The target was a phage gp6-like head-tail connector protein, from a family that helps join a phage's head to its tail. Its site was a largely helical surface, with exposed hydrophobic side chains bordered by polar and charged ones.

Target sequence: MMISIEDIRNNCRIDDDSEDDLLRIYLAAAQETVKQFTGRNWYENEVPDTDPTGMLYNSAVDMAMLLLTANWYKNREAVSAINSAWLPFGVGFLLQPYRIMWGDS

Starting design, an 88-residue minibinder: SEELFEEEEDMEILAEVMDENEDDILNLARYKSNHSGVELEDEEVEEIMRDIVKEALKEVTPKTDEEREDFYNDVFRKFLEKLEELVQ

Predicted starting complex, target first:
């Protein structure tokens, strides 16, 4: 199960839907970040047979996406909020077990 | 002498860890609180992480990039374990 816009609102203590367009941008960016960091495609319901390295979203990845969106929301007025190549340590910590490590086969 | 150096360095590491990771620490706790229904106060959560970092520093003062990464992995793991205990 993947986090929803409501999950992000609750975590960021946003009381209405006035910023949902921004949160959708952050969620999409978080999904892309997870994909790029792990080297995998991530799915909500089932992994296609054609994608042997795909995985279903789980609570650890959900937490990582929540950290990303919360960090970007807190810094939303900063010019470099999304453009930073830097990841919060907690994000890397949560995602590291799911990275494809070709040298470790 | 060497003991005094490491104590001062340990205090700097503690302050750095807390300052750099405040958002992650509080957001992780909020996630656990929201999914369990157990309220966790920000000050309590920060004190828990601070205590974990202090205990880890008694065993090692990380000096290299690799030691620092291992140190961060250790304290975050312990922090998540503690959060899980609190919300049960």
């Amino acid at each position: 199960m993947m986090i929803s816009i409501e999950d992000i609102r609750n975590n960021c203590r946003i009381d209405d839907d006035s910023e949902d367009d921004l949160l959708r941008i952050y969620l999409a960016a978080a999904q892309e970040t997870v994909k790029q960091f792990t080297g995998r495609n991530w799915y909500e319901n089932e992994v296609p047979d054609t994608d042997p390295t795909g995985m279903l979203y789980n609570s650890a990845v959900d937490m990582a996406m929540l950290l990303l969106t919360a960090n970007w929301y807190k810094n939303r007025e900063a010019v470099s909020a999304i453009n930073s190549a830097w990841l919060p340590f907690g994000v890397g910590f949560l995602l590291q077990p799911y990275r494809i490590m070709w040298g470790d086969s | 002498s060497e003991e005094l150096f490491e104590e001062e360095e340990d205090m700097e590491i503690l302050a750095e860890v807390m300052d750099e990771n405040e958002d992650d620490i509080l957001n992780l706790a909020r996630y656990k609180s929201n999914h369990s229904g157990v309220e966790l106060e920000d000050e309590e959560v920060e004190e828990i992480m601070r205590d974990i970092v202090k205990e880890a520093l008694k065993e090692v003062t990380p000096k290299t990039d690799e030691e620092r990464e291992d140190f961060y992995n250790d304290v975050f793991r312990k922090f998540l374990e503690k959060l899980e205990e609190l919300v049960q």

Binder helix 1 laid Leu28 and Tyr31 across the patch formed by target Met63, Leu66 and Leu67, while binder helix 3 covered target Phe89 and Phe93. All structures and binding effects here came from computational prediction, and none was measured at the bench. Below, residues belong to the binder unless marked as the target's.

## Mutant 1

Arg30 went to Asn and Asn73 to Tyr. Arg30 had hydrogen-bonded to the backbone of target Asn11 and lain against the like-charged target Arg13, while Asn73 had grazed target Phe89 and Phe93. Relative to the starting design, the pair was predicted to be detrimental to binding. No reliable pose emerged, so relieving the charge repulsion may not have made up for losing arginine's reach.

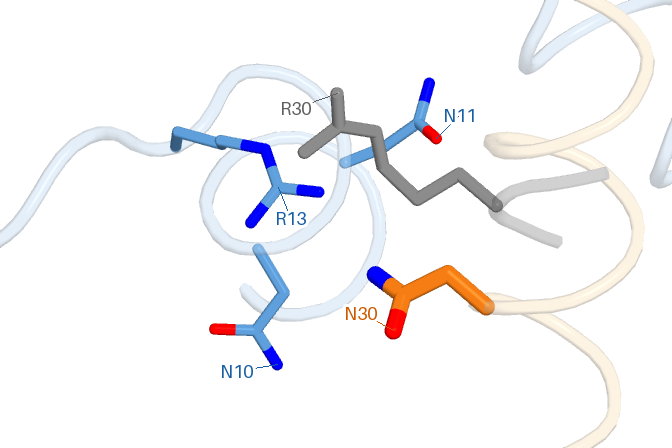
Arg30 to Asn beside target Asn10, Asn11 and Arg13, with the old side chain gray, the new one orange and target residues blue. Dashes in these pictures mark polar contacts in a single prediction; the description keeps to bonds found in a majority of the models.

## Mutant 2

Asn27 went to Asp and Tyr31 to Gln. Asn27 had hydrogen-bonded to target Asn11 and touched target Leu67, and Tyr31 had covered target Met63 and Leu66. Versus the working design, still the starting sequence, modelled binding was weaker. The binder's placement was uncertain. Trading a ring for an amide and adding a charge plausibly suited this hydrophobic patch poorly.

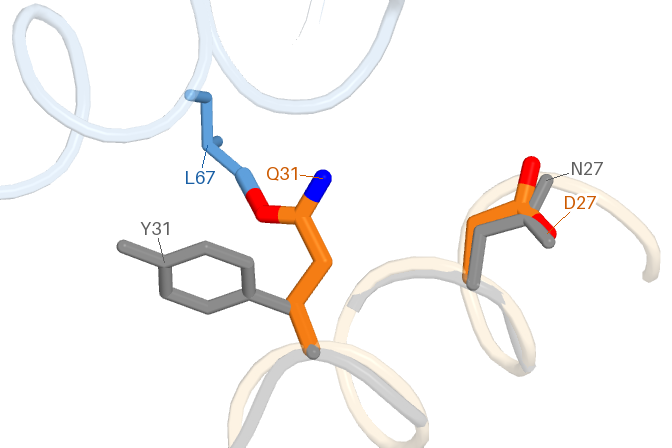
Asn27 to Asp and Tyr31 to Gln with target Leu67, the old binder overlaid on the new pose.

## Mutant 3

Arg30 to Asn was paired with Arg77 to Lys. Arg30 had met target Asn11 and Arg13, and Arg77, on helix 3, had rested on target Phe93. Set against the working design, this was a weaker predicted binder. It had no dependable pose to show which swap mattered.

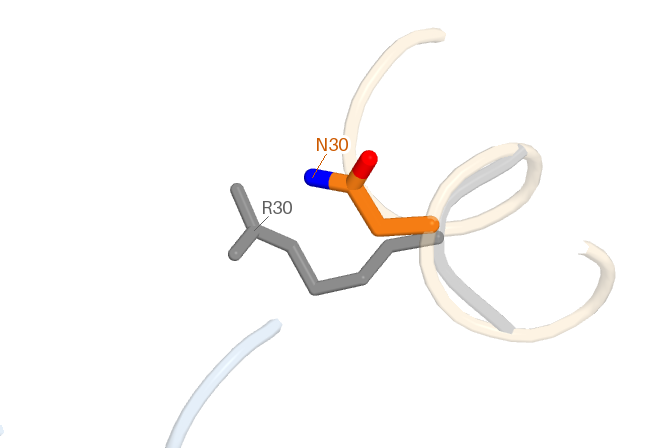
Arg30 to Asn, the old binder overlaid on the new pose, with no target residue near enough to draw.

## Mutant 4

Asp24 went to Leu and Glu69 to Arg. Asp24 had hydrogen-bonded to the backbone of target Gly90, and Glu69 had only brushed target Phe89. The swaps were expected to harm binding relative to the working design. New contacts could not be trusted, but leucine cannot make that side-chain hydrogen bond, a possible cause.

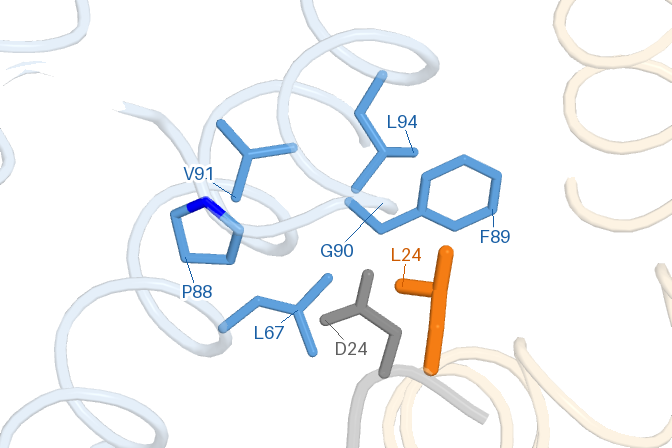
Asp24 to Leu among target Leu67, Pro88, Phe89, Gly90, Val91 and Leu94.

## Mutant 5

Arg30 to Asp and Arg77 to Lys changed the residues lying against target Asn11 and Arg13 and against target Phe93, respectively. Computed binding was weaker than the working design's. The complex was poorly defined, giving no sign that an acid could exploit the positive charge of target Arg13.

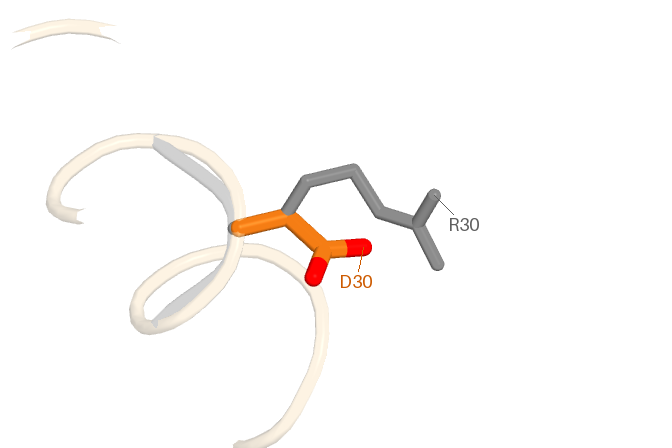
Arg30 to Asp, the old binder overlaid on the new pose, with no target residue in drawing range.

## Mutant 6

Lys32 went to Ala and Glu69 to Val. They had made only glancing contact with target Met63 and Phe89, respectively. The mutant was a weaker predicted binder than the working design. Its pose was unresolved, and such marginal contacts did not explain the loss.

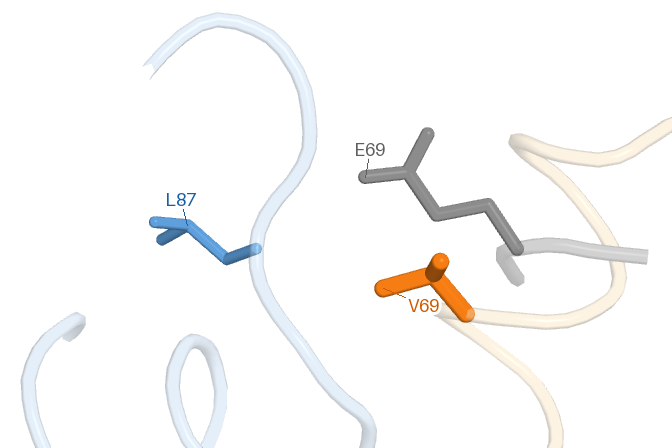
Glu69 to Val with target Leu87, the old binder overlaid on the new pose.

## Mutant 7

Arg30, beside target Asn11 and Arg13, went to Gln, and Arg77, on target Phe93, went to Trp. Relative to the working design, the pair was modelled as detrimental to binding. Tryptophan could in principle stack on phenylalanine, but no trustworthy pose supported that here.

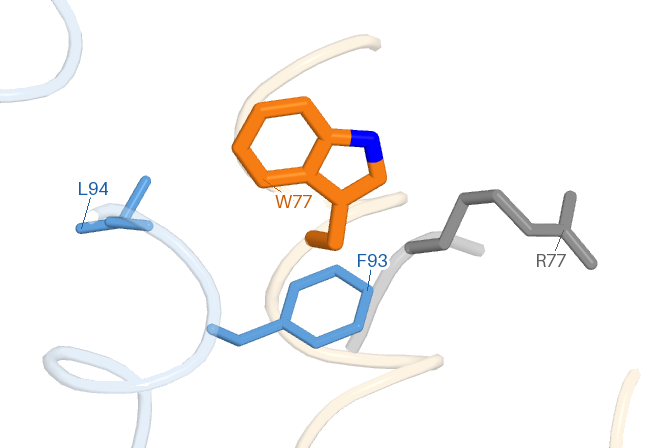
Arg77 to Trp near target Phe93 and Leu94.

## Mutant 8

Asn34 went to His and Arg77 to Val. Asn34 had skimmed target Asn10 and Asn11, and Arg77 had leaned on target Phe93. The mutant was predicted to bind more weakly than the working design. It could not be placed reliably. Valine's short reach and modest helix propensity may have contributed.

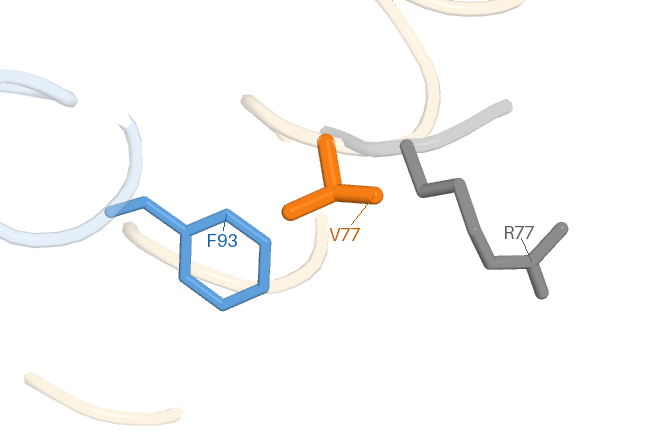
Arg77 to Val beside target Phe93.

## Mutant 9

Asn21 went to Met on helix 1 and Tyr72 to Lys on helix 3. Asn21 had scarcely reached target Phe89, whereas Tyr72 had sat against it. Set against the working design, this was a far stronger predicted binder, and both swaps were carried forward.

Met21 and Lys72 both contacted target Phe89, now joined by Glu20. Tyr31 also reached target Ile3 and Asp7, while Asn27 left target Leu67. Flexible methionine and the aliphatic stem of lysine may have fitted around the target's ring better, though neither swap was tested alone.

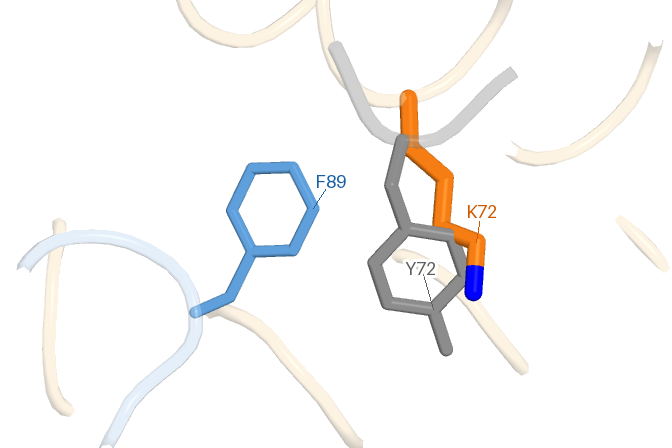
Tyr72 to Lys beside target Phe89.

## Mutant 10

Tyr31 went to Trp and Asn34 to Leu. Tyr31 had spanned target Ile3, Asp7, Met63 and Leu66, and Asn34 had grazed target Asn10 and Asn11. The pair was predicted to impair binding relative to the new working design.

Leu34 settled on target Asn10 and Asp23 on target Lys74, but Trp31 lost target Met63, and His35 lost its hydrogen bond to target Asp7. The larger ring probably fitted less well, although Leu34 could have shared the blame.

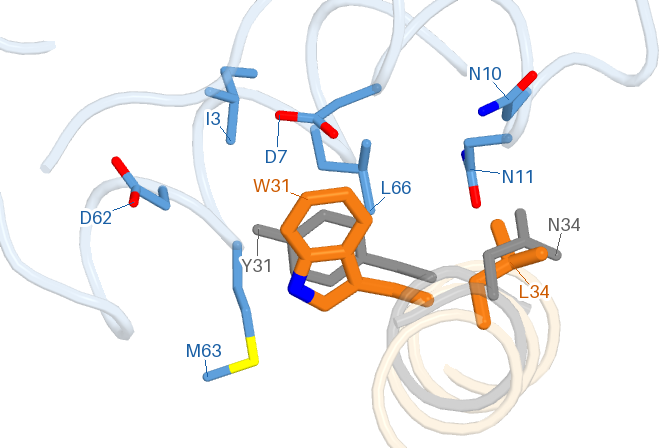
Tyr31 to Trp and Asn34 to Leu with target Ile3, Asp7, Asn10, Met63 and Leu66.

## Mutant 11

Arg30 went to Glu and Tyr31 to Phe. Arg30 had bonded to the backbone of target Asn11, and Tyr31 had covered target Ile3, Asp7, Met63 and Leu66. Modelled binding was far weaker than the working design's. No clear pose remained. Losing arginine's hydrogen-bond donor, tyrosine's hydroxyl or both may have been responsible.

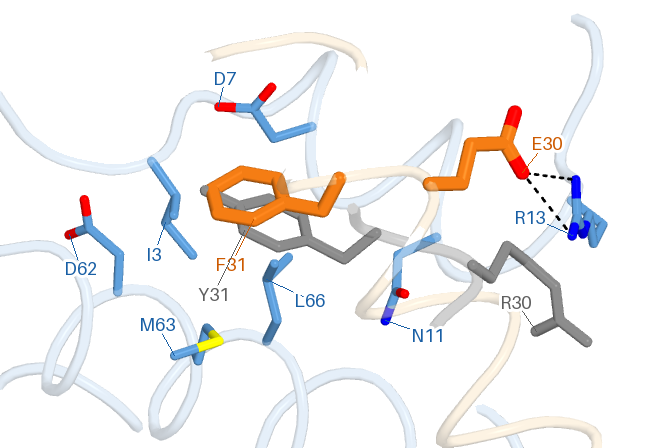
Arg30 to Glu and Tyr31 to Phe with target Ile3, Asp7, Asn11, Arg13, Met63 and Leu66.

## Mutant 12

Leu28, seated on target Met63 and Leu67, went to Phe, and Arg77, on target Phe93, went to Val. This was a much weaker predicted binder than the working design. Its contacts were uncertain. Phenylalanine may have crowded the helix 1 contact, but Val77 had also appeared in the weaker mutant 8.

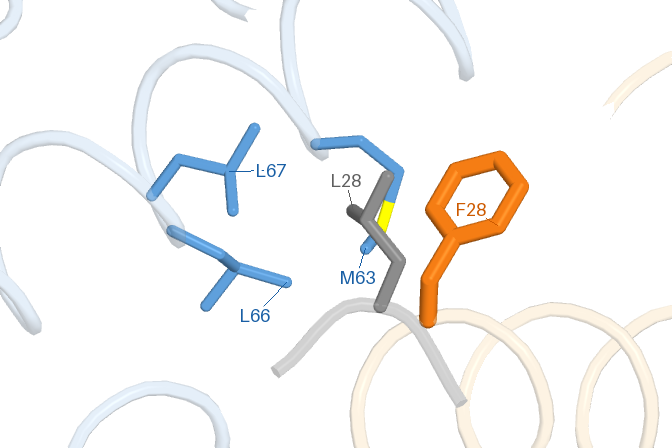
Leu28 to Phe near target Met63, Leu66 and Leu67.

## Mutant 13

Tyr31 went to Arg and Glu69 to Met. Tyr31 had lain over target Ile3, Asp7, Met63 and Leu66, with Glu69 at the fringe of target Phe89. The swaps were computed to be highly detrimental to binding relative to the working design. No convincing complex formed, perhaps because arginine brought charge onto a mostly hydrophobic surface.

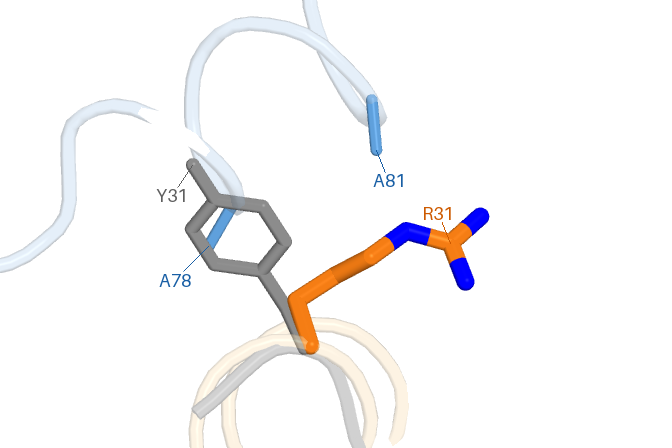
Tyr31 to Arg with target Ala78 and Ala81, the old binder overlaid on the new pose.

## Mutant 14

Asp24 went to Arg and Glu69 to Asp. Asp24 had touched target Leu67 and hydrogen-bonded to the backbone of target Phe89 and Gly90, while Glu69 had brushed target Phe89. Versus the working design, predicted binding was far weaker. The pose was unreliable. A long cation was probably no substitute for a short acceptor facing backbone amides.

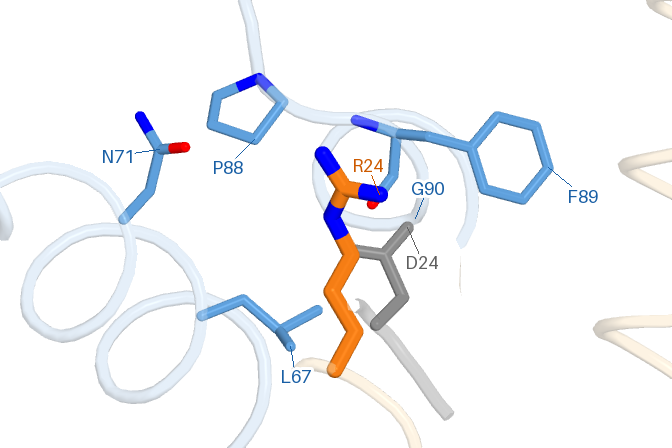
Asp24 to Arg among target Leu67, Asn71, Pro88, Phe89 and Gly90.

## Mutant 15

Leu26 went to Ile and Asn27 to Tyr, both on helix 1. Leu26 had made no lasting target contact, and Asn27 had hydrogen-bonded to target Asn11. The mutant was a stronger predicted binder than the working design, and both swaps were kept.

Tyr27 made a backbone hydrogen bond with target Asn11 and lay against target Leu67, Ala70 and Asn71, although Arg30 no longer pressed against target Asn11. Ile26 stayed off the interface, so the surface covered by the new ring was the likelier, though unisolated, cause.

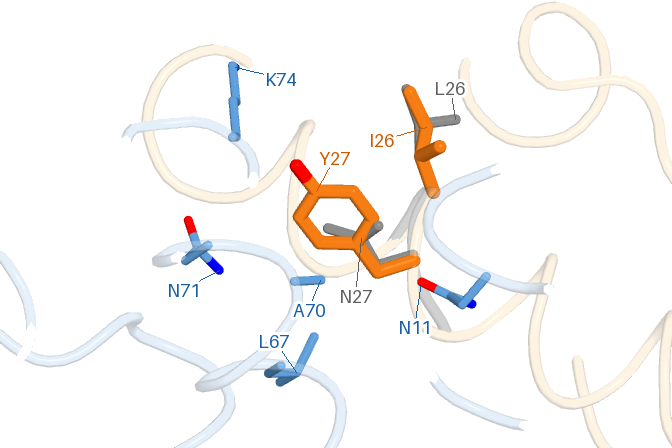
Leu26 to Ile and Asn27 to Tyr with target Asn11, Leu67, Ala70, Asn71 and Lys74.

## Mutant 16

Glu2 went to Asn and Phe5 to Gly, early in helix 1, where neither had consistently touched the target. The pair was predicted to be about neutral for binding, and the working design was retained. The new residues also lacked steady contacts, which probably explained the indifference.

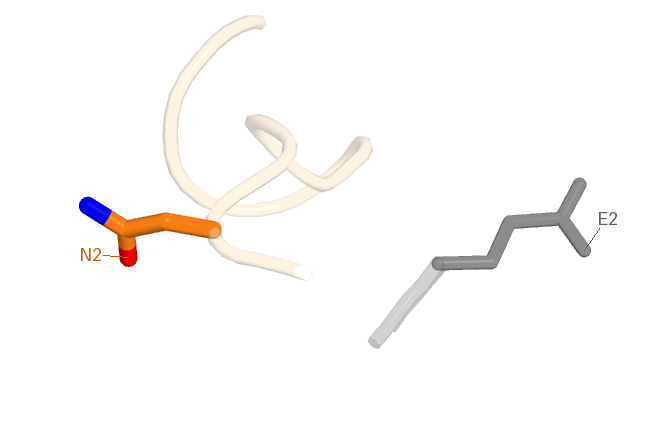
Glu2 to Asn, the old binder overlaid on the new pose, with no target residue close enough to show.

## Mutant 17

Asp24 went to Phe and Leu80 to Thr. Asp24 had held the backbone of target Phe89 and Gly90, and Leu80, on helix 3, had rested on target Phe93. Computed binding was much weaker than the working design's. No pose was dependable. Lost hydrogen bonding and reduced hydrophobic cover were both plausible causes.

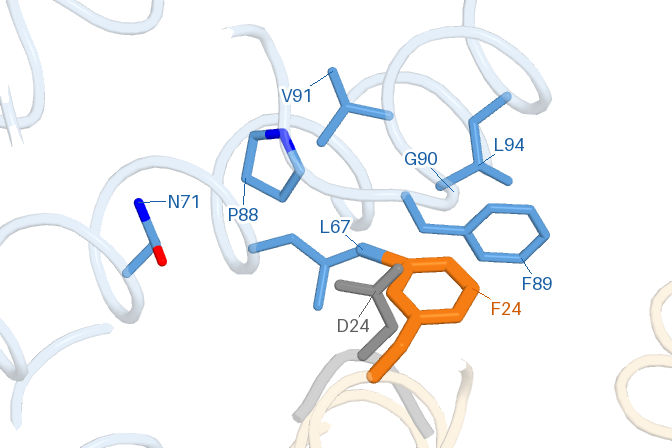
Asp24 to Phe with target Leu67, Asn71, Phe89, Gly90 and Leu94.

## Mutant 18

Met21, against target Phe89, went to Tyr, and Arg77, against target Phe93, went to Glu. Set against the working design, this was a far weaker predicted binder.

Both new residues kept those partners, and Tyr27 and Arg30 gained packing against target Asn11. However, target Phe89 lost its backbone hydrogen bond with Asp24 and its contact with Phe76. The rigid Tyr21 may have disturbed that cluster, though the charge reversal at position 77 could also have mattered.

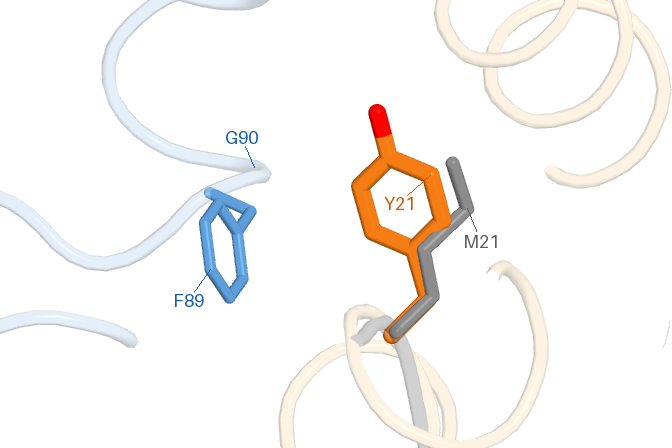
Met21 to Tyr beside target Phe89 and Gly90.

## What the predictions favored

The best design was mutant 15, carrying Asn21 to Met, Leu26 to Ile, Asn27 to Tyr and Tyr72 to Lys. It was predicted to bind far better than the start, with a confidently modelled interface.

Final sequence: SEELFEEEEDMEILAEVMDEMEDDIIYLARYKSNHSGVELEDEEVEEIMRDIVKEALKEVTPKTDEEREDFKNDVFRKFLEKLEELVQ

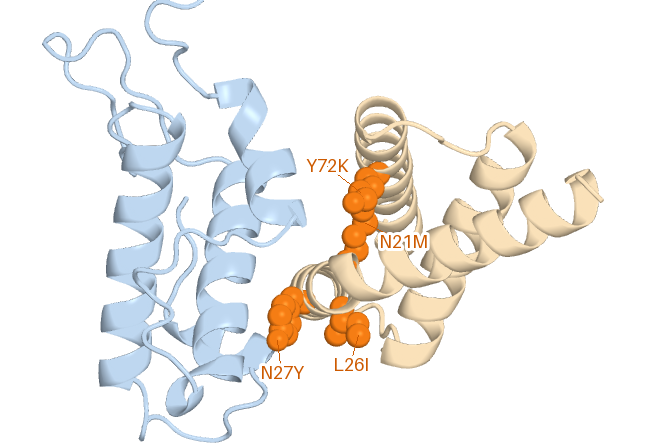
The final complex, with the target pale blue, the binder pale orange and side chains that differ from the start as orange spheres.

The predictions favored flexible side chains, Met21 and Lys72, around target Phe89, with a short acceptor, Asp24, at the backbone of target Phe89 and Gly90. Aromatic Phe76 bridged target Phe89 and Phe93, and Arg77 and Leu80 lent aliphatic surface to the latter. Along helix 1, the preferred cover for the target's hydrophobic patch was tyrosine at 27 and 31 with leucine at 28. Polar contacts lined the edge: Arg30 and His35 hydrogen-bonded to target Asn11 and Asp7, and Asp23 and Asp42 formed salt bridges with target Lys74 and Arg13, respectively.

Every mutant that replaced Asp24, Leu28, Arg30, Tyr31, Arg77 or Leu80 fared worse, as did those altering the peripheral Asn34 or Glu69, although paired swaps left individual blame uncertain. On that evidence, the predictions favored keeping these residues and avoiding hydrophobic or positive side chains at 24, shorter amides or acids at 30, rings at 21 or 28, and extra bulk or charge at 31.